# Reading an antibody interface on an LprI-like domain

Picture a lysine on a helical protein surface, gripped from both sides: one antibody chain meets its charge, while the other lays an aromatic ring against it. The surface belongs to a lysozyme inhibitor LprI-like N-terminal domain-containing protein from Bacteroidota, and the binder is an antibody Fv, with heavy chain HC and light chain LC. Structures and outcomes alike are computed, from a model that scores predicted interfaces, and nothing here is measured.

Target sequence: MAQRMKIDNTIVGMNKAIQEMSSAYDQLLNKYYNRLLKLLKPQDKATLVTTQKDWLQFRDTESKLIRTLSKDEYSGGGTIKSNIITSSYADLVVKRCIDIFNYYNNIVQSSK

Starting antibody: VH: EVQLVQSGAEVKKPGESLRISCKGSGYNINHYYISWVRQMPGKGLEWMGRIHLSDSDTNYSPSFQGHVTLSADKSISTAYLQWSSLKASDTAIYYCARQPGLGISELDSWGQGTLVTVSS VL: DIQMTQSPSSLSASVGDRVTITCRASQSIDYNLNWYQQKPGKAPKLLIYAALFRESGVPSRFSGRLSGTDFTLTISSLQPEDFATYYCQQGESPAHTFGQGTKVEIK

In silico complex, binder last:
């Protein structure tokens, strides 16, 4: 009883920490996307808007694929599956945030 | 299919409390903001605020700050709009709508609306 | 807060007419402007996003344009099903302010 409750709390704690990290990068992505958008000339803003819309669609379909591949028939099951799904989502958002920041930073650095 | 289903119409008296709901399906609601929009009888749309279901990150319109409370229960994919003390001027249709965030501002899916009538 | 001034408040037009609706933002909002269509008794529906782009399923007669802080929605050839109220909404600030609305009536 006590050991099972300790294991359950550890898994819940890991998921919470992963979600808090993902939410922070969501906010950072929003910040640097809007900064990048403001730096672009009008004809080039459309490219960024389109690319971000397409990335959202990719994020949603990739998240669905990750959930599909986490089924017992492909992964063997277990309680750690929710952590894998949450972590994989966070990875998508973190990578996009880093890419958008680098696009922004490269423009800022080049104009110095 | 993305769907937002709101709780049913409400008839209330001034001073009563109320909580209405917006339940999402067909997508992972925890990845999105839910915005609330008021439409008073014969009037336009008014943005009230939004909440992100993953962490309850909340933004209020200055006109509604302190007047309503936004909350969520991510375990059942549900967002809530709540009044502690209704006024007759709260009579309106209340919509919930989905916003992706991540630099994307449009409200791409809408609930059917909840009519709230406040009269003595 | 960013104010959106929408005009006209209403208009009457015939089927086949070209209709133009204007929103002005009180400050720069770049391309962060969305247009919605609302028919009586129905929830609003996204029509145009990022000032220029039609949402999936929106007919090509609908188009958006901008110049500075002035935004327009144009219906090139008004159809009977276009009788509705149209709203602009800025997405630059978190407070996502709406315009007052434009009611389009068929003569």
């Amino acid at each position: 009883m006590a050991q099972r409750m300790k294991i359950d709390n550890t898994i819940v704690g890991m998921n919470k920490a992963i979600q808090e990290m993902s939410s922070a990068y969501d906010q950072l992505l929003n910040k640097y996307y809007n900064r990048l958008l403001k730096l672009l000339k009008p004809q080039d803003k459309a490219t960024l808007v389109t690319t971000q819309k397409d990335w959202l669609q990719f994020r949603d379909t990739e998240s669905k694929l990750i959930r599909t591949l986490s089924k017992d028939e492909y992964s063997g099951g277990g309680t750690i599956k929710s952590n894998i799904i949450t972590s994989s989502y966070a990875d998508l958002v973190v990578k996009r945030c880093i890419d958008i920041f680098n696009y922004y930073n490269n423009i800022v650095q080049s104009s110095k | 299919e993305v769907q937002l289903v709101q709780s049913g119409a409400e008839v209330k008296k001034p001073g009563e409390s109320l909580r209405i709901s917006c339940k999402g399906s067909g997508y992972n609601i925890n990845h999105y903001y839910i915005s609330w929009v008021r439409q008073m009888p014969g009037k336009g749309l008014e943005w009230m605020g939004r909440i992100h279901l993953s962490d309850s990150d909340t933004n209020y319109s200055p006109s509604f700050q302190g007047h309503v409370t936004l909350s969520a229960d991510k375990s059942i994919s549900t967002a809530y709009l709540q009044w502690s003390s209704l006024k007759a001027s709260d009579t309106a249709i209340y919509y919930c709508a989905r916003q992706p965030g991540l630099g994307i501002s449009e409200l791409d899916s809408w609930g059917q609306g909840t009519l709230v009538t406040v009269s003595s | 807060d960013i104010q959106m001034t929408q005009s006209p408040s209403s208009l009457s037009a015939s089927v086949g007419d070209r209709v133009t609706i204007t929103c002005r933002a009180s400050q720069s909002i770049d391309y962060n402007l969305n247009w919605y269509q609302q028919k009586p008794g129905k929830a609003p529906k996204l029509l145009i996003y990022a000032a220029l782009f039609r949402e999936s399923g929106v007919p090509s007669r609908f188009s958006g344009r901008l110049s500075g802080t002035d935004f327009t929605l144009t219906i090139s050839s008004l159809q009977p099903e276009d009788f509705a109220t149209y709203y602009c909404q800025q997405g630059e600030s978190p407070a996502h302010t709406f315009g007052q609305g434009t009611k389009v009536e068929i003569k």

Numbering runs sequentially along each chain. The lysine is the target's K53. HC E106 forms a salt bridge with it, and LC Y49 packs against it. Around it lie greasy residues such as L56 and V49, and charged ones such as D26, R59 and D60. Each candidate below carries one mutation and is compared with the template, meaning the best design so far.

## LC Y31R

LC Y31 sits in CDR-L1. Its side chain hydrogen-bonds to the backbone of the target's P42 and packs on P42 and K45. The mutation puts arginine there. Briefly: LC Y31R and binding?

Prediction: Impairs it, by a large margin, so the template stays. The model finds no dependable pose, so there are no new contacts to read. A likely reason is charge: arginine brings a positive group towards the positive K45.

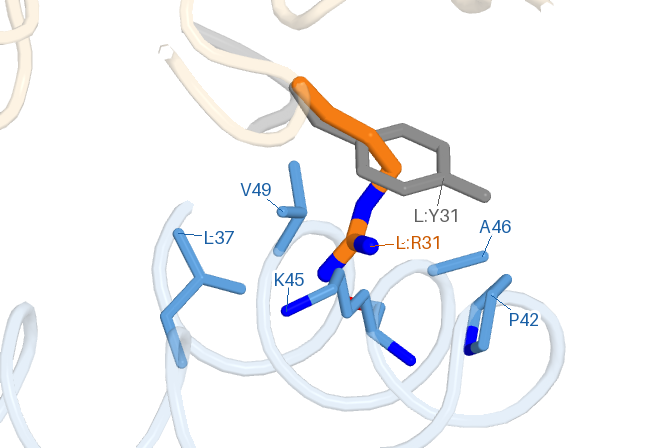
LC Y31R laid onto the earlier design's pose, with the old side chain gray, the new one orange, and target residues L37, P42, K45, A46 and V49 blue. The close-ups each come from a single predicted structure, whose polar contacts are dashed; the description keeps to bonds found in a majority of the models.

## HC P100D

HC P100, in CDR-H3, packs on the target's L56. Aspartate now replaces it. Describe the binding consequence of the HC P100D variant.

Prediction: Decline, and a large one; the template is unchanged. Again no trustworthy pose emerges. Presumably a charged side chain is a poor partner for greasy L56.

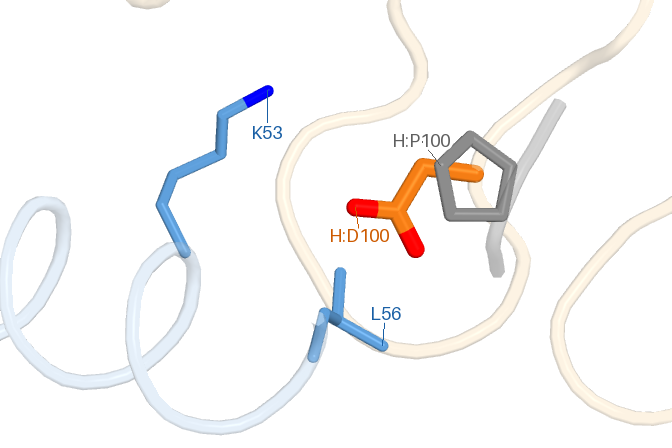
HC P100D laid onto the earlier design's pose, near target residues K53 and L56.

## HC I104W

HC I104, also in CDR-H3, packs on the target's Q52, K53 and L56. The mutation swaps it for tryptophan, which is greasy but much larger. What's HC I104W likely to do to binding?

Prediction: Likely diminish it, and strongly. The template holds. The modelled complex is too uncertain to yield contacts, but sheer size is the probable problem.

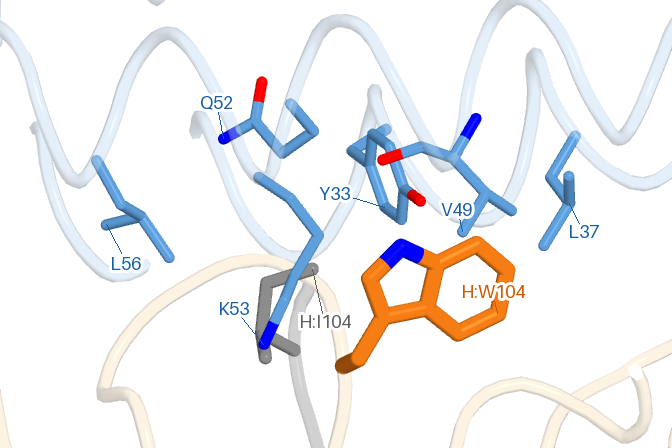
HC I104W laid onto the earlier design's pose, near target residues Y33, L37, V49, Q52, K53 and L56.

## LC Y49V

LC Y49 is the framework residue whose ring packs on K53. Valine takes its place. Can the LC Y49V variant out-bind the template?

Prediction: No, it falls plainly short, and the template remains. No reliable pose supports a contact here. Valine is smaller and has no aromatic ring, so it probably covers the lysine less well.

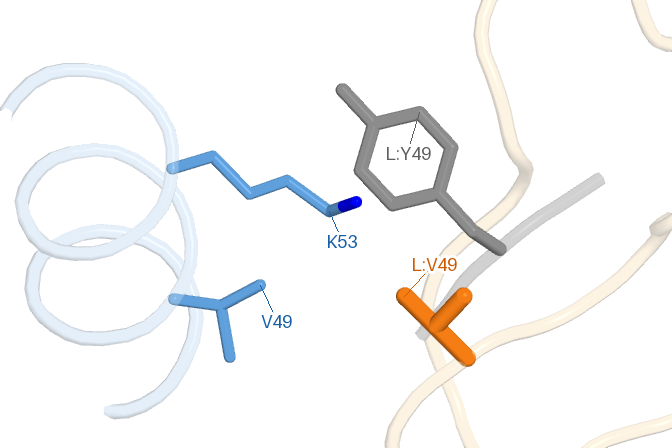
LC Y49V, with target residues V49 and K53.

## HC I104M

Back to HC I104, packed on the target's Q52, K53 and L56. This time methionine comes in. I would be grateful to learn whether this candidate is expected to keep, gain or lose binding to the target.

Prediction: Likely to gain binding, plainly, and it becomes the template. M104 packs on the same three residues. Elsewhere, HC H31 gains a hydrogen bond to R59 and HC Y33 one to D26, while HC P100 loses its packing on L56. Methionine is flexible and unbranched, which may let the loop settle better, though its own contacts don't show why.

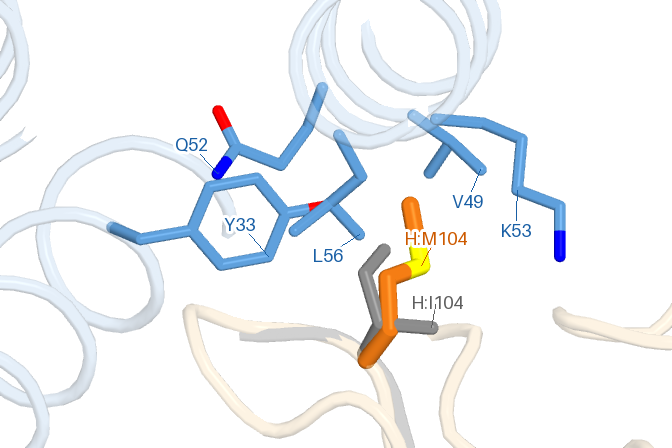
HC I104M, with target residues Y33, V49, Q52, K53 and L56.

## HC L102T

HC L102 lies in CDR-H3. Its backbone hydrogen-bonds to the target's D26, N30 and Q52, and its side chain packs on D26, L29, W55 and L56. The mutation makes it threonine. Briefly: HC L102T and binding?

Prediction: Impairs it, plainly; the methionine template stands. T102 still packs on L29, W55 and L56, but its backbone bond to D26 disappears, as does the one from HC Y33. Losing hold of D26 is the likely cost.

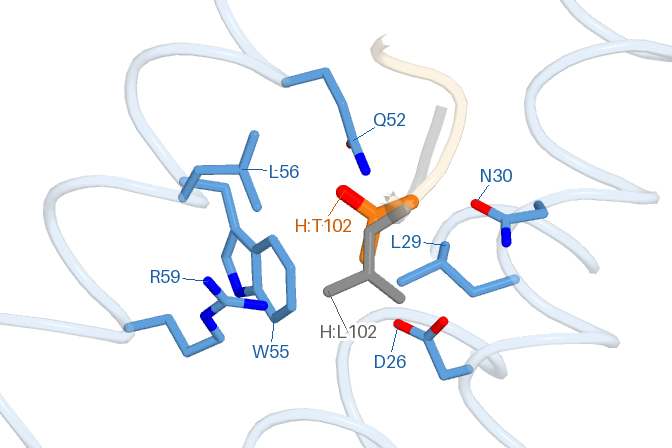
HC L102T, with target residues D26, L29, N30, Q52, W55, L56 and R59.

## HC L102I

The same leucine, with the same contacts, now becomes isoleucine: equally greasy, but branched next to the backbone. Describe the binding consequence of the HC L102I variant.

Prediction: Decline, a plain one, so the template is kept. I102 packs on all four of the old neighbors, yet its backbone hydrogen bonds to D26, N30 and Q52 are gone. The branching probably makes the loop hold a less suitable shape.

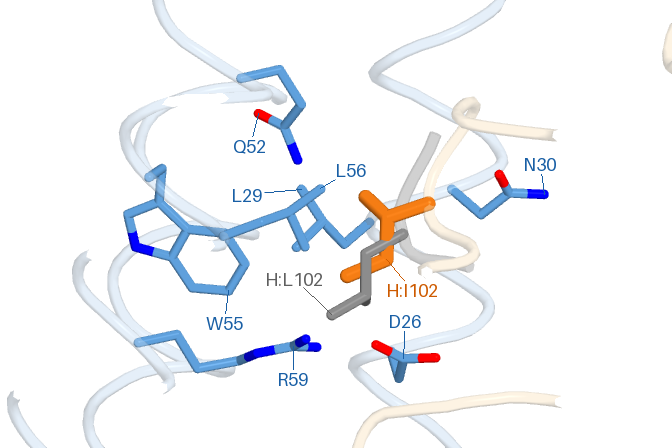
HC L102I, with target residues D26, L29, N30, Q52, W55, L56 and R59.

## HC Y33E

HC Y33, in CDR-H1, hydrogen-bonds to the target's D26 and packs on it. Glutamate is the replacement. What's HC Y33E likely to do to binding?

Prediction: Likely diminish it, by a lot. The template survives. E33 keeps no steady contact with the target, and HC L102 loses its backbone bonds to D26 and N30. The simplest inference is repulsion, since glutamate and D26 are both negative.

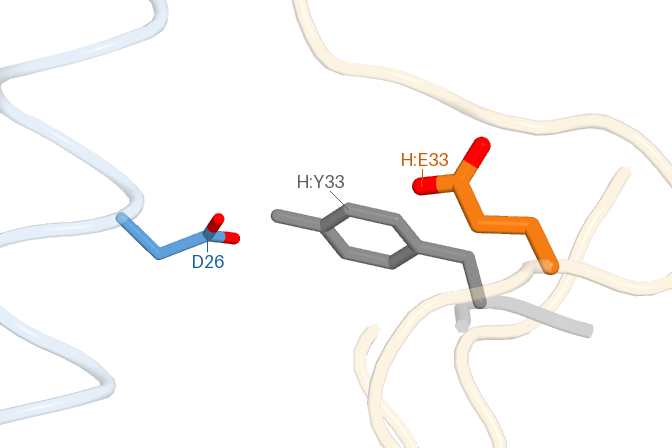
HC Y33E, with target residue D26.

## HC G101H

HC G101, in CDR-H3, only grazes the target's D26, N30 and L56. Histidine is introduced here. Can the HC G101H variant out-bind the template?

Prediction: No, it falls far short, and the template carries on. The model offers no pose worth interpreting. A bulky ring probably doesn't fit where glycine passes so close to the target.

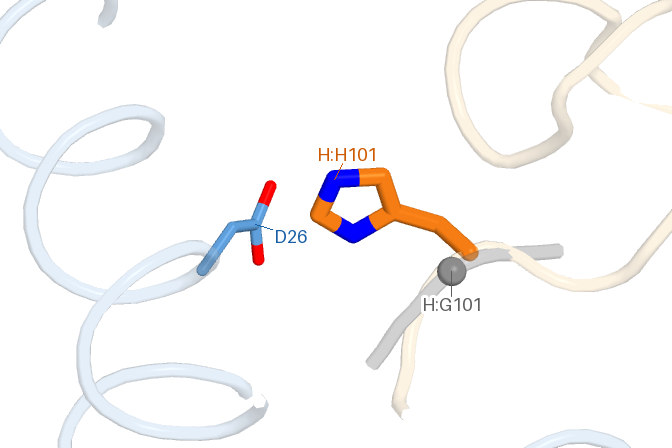
HC G101H, with target residue D26.

## HC Y32K

HC Y32, in CDR-H1, hydrogen-bonds to the target's D60 and packs on it. Lysine could offer D60 an opposite charge. I would be grateful to learn whether the HC Y32K variant is expected to keep, gain or lose binding to the target.

Prediction: Likely to lose binding, heavily, leaving the template in place. No firm pose shows whether lysine ever reaches D60. The positive R59 next door is a plausible obstacle.

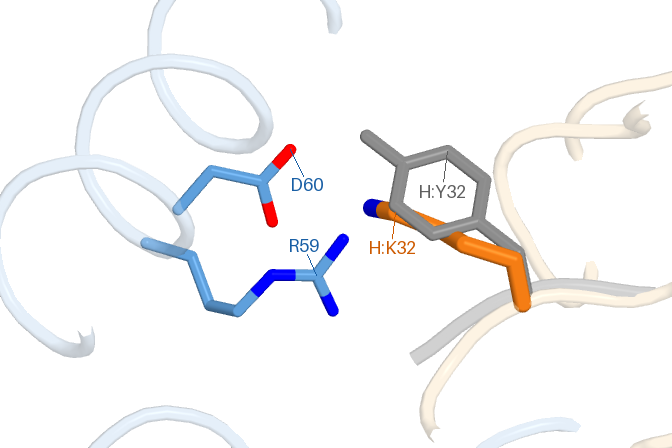
HC Y32K laid onto the earlier design's pose, near target residues R59 and D60.

## HC L102G

HC L102 returns, with its backbone bonds to the target's D26, N30 and Q52 and its packing on D26, L29, W55 and L56. Glycine removes the side chain altogether. Briefly: HC L102G and binding?

Prediction: Improves it, plainly, and this is the new template. The packing goes, but backbone bonds to D26 and Q52 remain. HC D57 gains a hydrogen bond to Q27, and HC N28 packs on S63. Glycine's small size and flexibility may help the loop sit well, though the contact list alone would not foretell a gain.

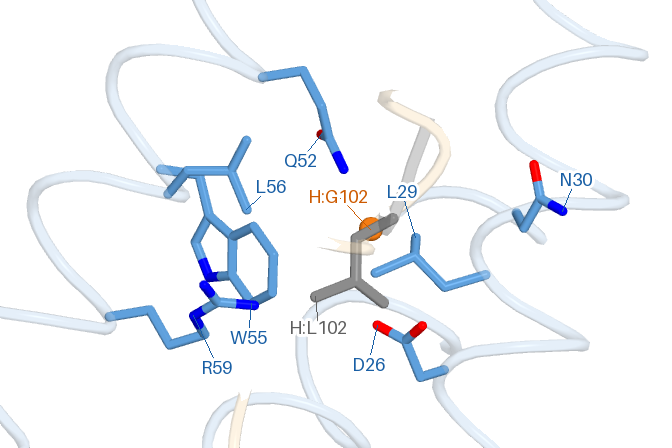
HC L102G, with target residues D26, L29, N30, Q52, W55, L56 and R59.

## HC H31N

HC H31, in CDR-H1, makes a backbone hydrogen bond to the target's R59, hydrogen-bonds to S63, and packs on R59 and Y89. Asparagine replaces it. Describe the binding consequence of the HC H31N variant.

Prediction: None, or close to it, so the template is retained. N31 keeps both hydrogen bonds and the packing on R59, losing only Y89. Asparagine is polar too, which probably suffices.

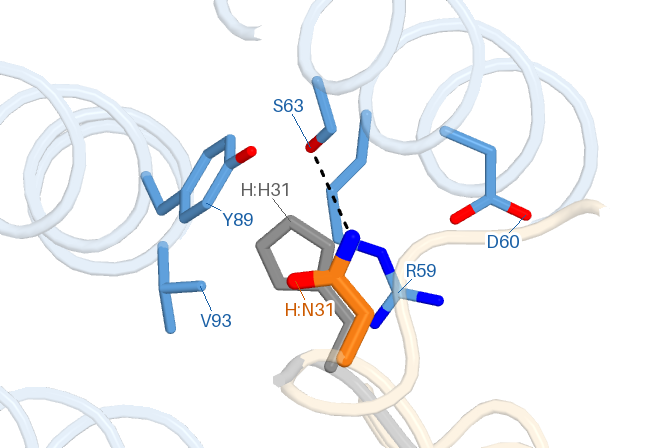
HC H31N, with target residues R59, D60, S63, Y89 and V93.

## HC Y32K, on the glycine template

Lysine replaces HC Y32 once more, now with G102 in the loop. The tyrosine still hydrogen-bonds to the target's D60 and packs on it. What's HC Y32K likely to do to binding here?

Prediction: Likely diminish it, plainly, and the template doesn't change. This time a pose appears, and K32 does form a salt bridge with D60. It also sits close to R59, and HC H31 loses its contacts there. Like charges probably offset the new attraction.

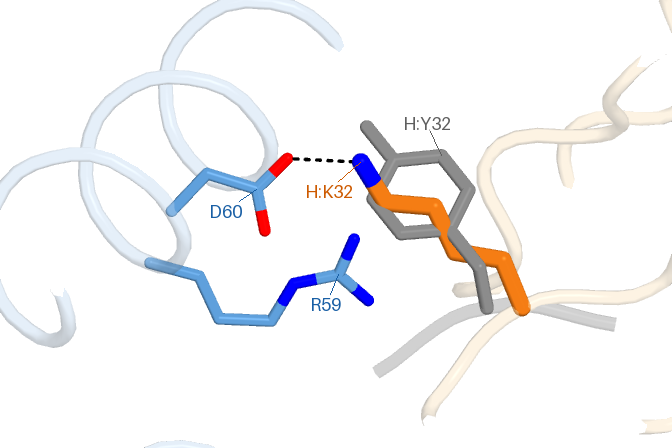
HC Y32K on the later template, with target residues R59 and D60.

## HC D57Y

HC D57, in CDR-H2, hydrogen-bonds to the target's Q27. Tyrosine takes over. Can the HC D57Y variant out-bind the template?

Prediction: Yes, it can, by a plain margin, and it becomes the template. Y57 packs on Q27, and LC D30 now packs on L37. HC N28 lets go of S63 and Y89. Tyrosine's larger surface is a likely advantage over aspartate.

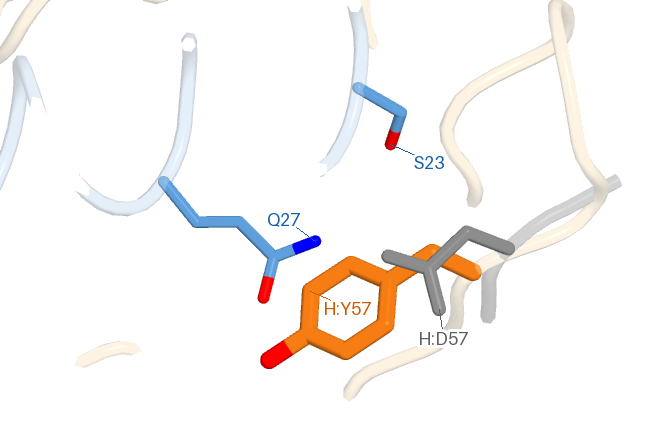
HC D57Y, with target residues S23 and Q27.

## LC E92L

LC E92, in CDR-L3, forms a salt bridge with the target's K38. Leucine gives that up. I would be grateful to learn whether the LC E92L variant is expected to keep, gain or lose binding to the target.

Prediction: Likely to gain binding, plainly; the template now carries L92. Leucine packs on N34 instead, while HC M104 loses its packing on Y33. These contacts don't really explain the gain. Perhaps the salt bridge was worth little.

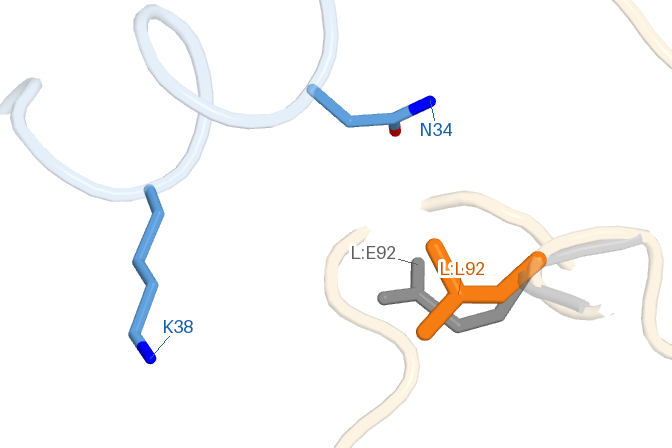
LC E92L, with target residues N34 and K38.

## HC G103I

HC G103, in CDR-H3, lightly brushes the target's N30, Y33 and N34. Isoleucine adds a greasy side chain. Briefly: HC G103I and binding?

Prediction: Impairs it, severely, and the template stays put. Yet I103 packs on L29, N30, Y33, Q52 and W55, a much longer list. HC H31 meanwhile loses its contacts with R59 and D60. The added bulk probably disturbs the rest of the fit.

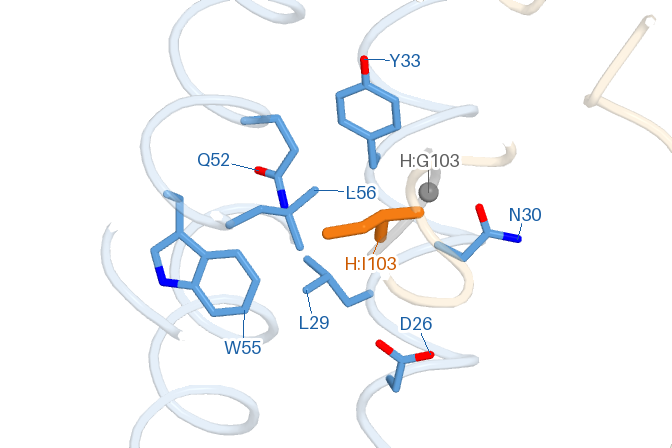
HC G103I, with target residues D26, L29, N30, Y33, Q52, W55 and L56.

## HC M104L

HC M104 now packs on the target's L56. Leucine is of similar size and just as greasy. Describe the binding consequence of the HC M104L variant.

Prediction: None to speak of, and the template is kept. L104 packs on Y33, K53 and L56, but the extra contacts bring no clear gain. The likely reason is that the two side chains are so alike.

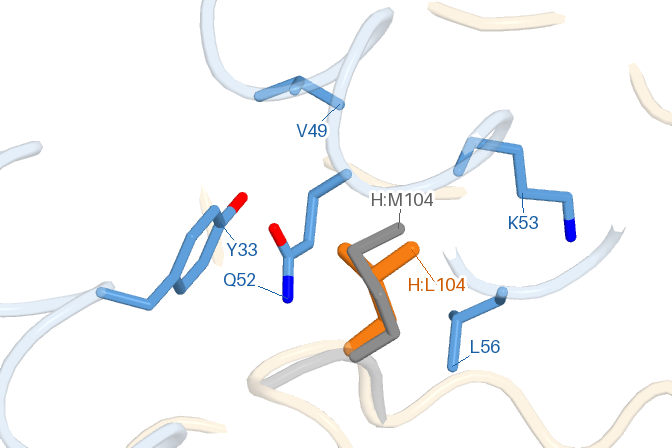
HC M104L, with target residues Y33, V49, Q52, K53 and L56.

## The best design

The overall best carries HC D57Y, HC L102G, HC I104M and LC E92L, and is predicted to bind far better than the starting antibody.

Final antibody: VH: EVQLVQSGAEVKKPGESLRISCKGSGYNINHYYISWVRQMPGKGLEWMGRIHLSDSYTNYSPSFQGHVTLSADKSISTAYLQWSSLKASDTAIYYCARQPGGGMSELDSWGQGTLVTVSS VL: DIQMTQSPSSLSASVGDRVTITCRASQSIDYNLNWYQQKPGKAPKLLIYAALFRESGVPSRFSGRLSGTDFTLTISSLQPEDFATYYCQQGLSPAHTFGQGTKVEIK

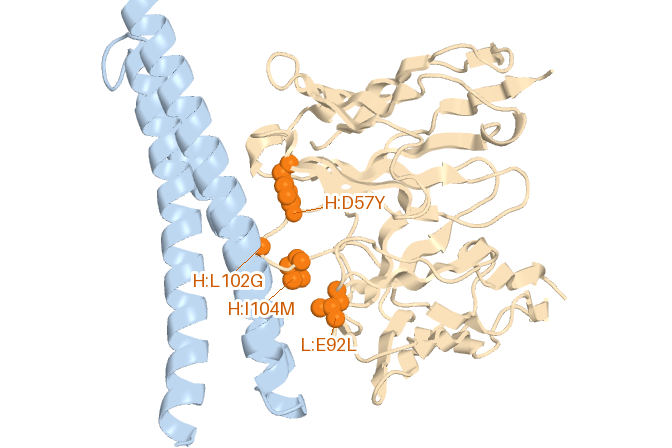
The whole final complex, target pale blue and binder pale orange, with the side chains that differ from the start as orange spheres.

## What this target wants from a binder

The predictions favor a slim CDR-H3. Glycine does best at HC 102, ahead of leucine, threonine and isoleucine, and its backbone still bonds to D26 and Q52. Glycines at HC 101 and 103 are also favored over the one bulkier residue tried at each. At HC 104, facing L56, a medium-sized greasy side chain suits: methionine and leucine rank alike, methionine beats isoleucine, and tryptophan fares far worse. HC P100, also beside L56, is better left uncharged.

Tyrosines carry much of the rest. HC Y33 is favored over glutamate near D26, HC Y32 over lysine near R59 and D60, and HC Y57 over aspartate beside Q27. On the light chain, Y31 is favored over arginine by P42 and K45, and Y49 over valine against K53. HC 31 is more tolerant, accepting histidine or asparagine.

What is best avoided, on these predictions, is bulk in the tight part of CDR-H3, negative charge near D26, and positive charge near R59 or K45. An opposite charge is no guarantee either: lysine reaches D60 and still loses, and leucine at LC 92 outdoes a salt bridge to K38. The salt bridge from HC E106 to K53 persists in the final design, but no mutation tests it, so its worth remains open.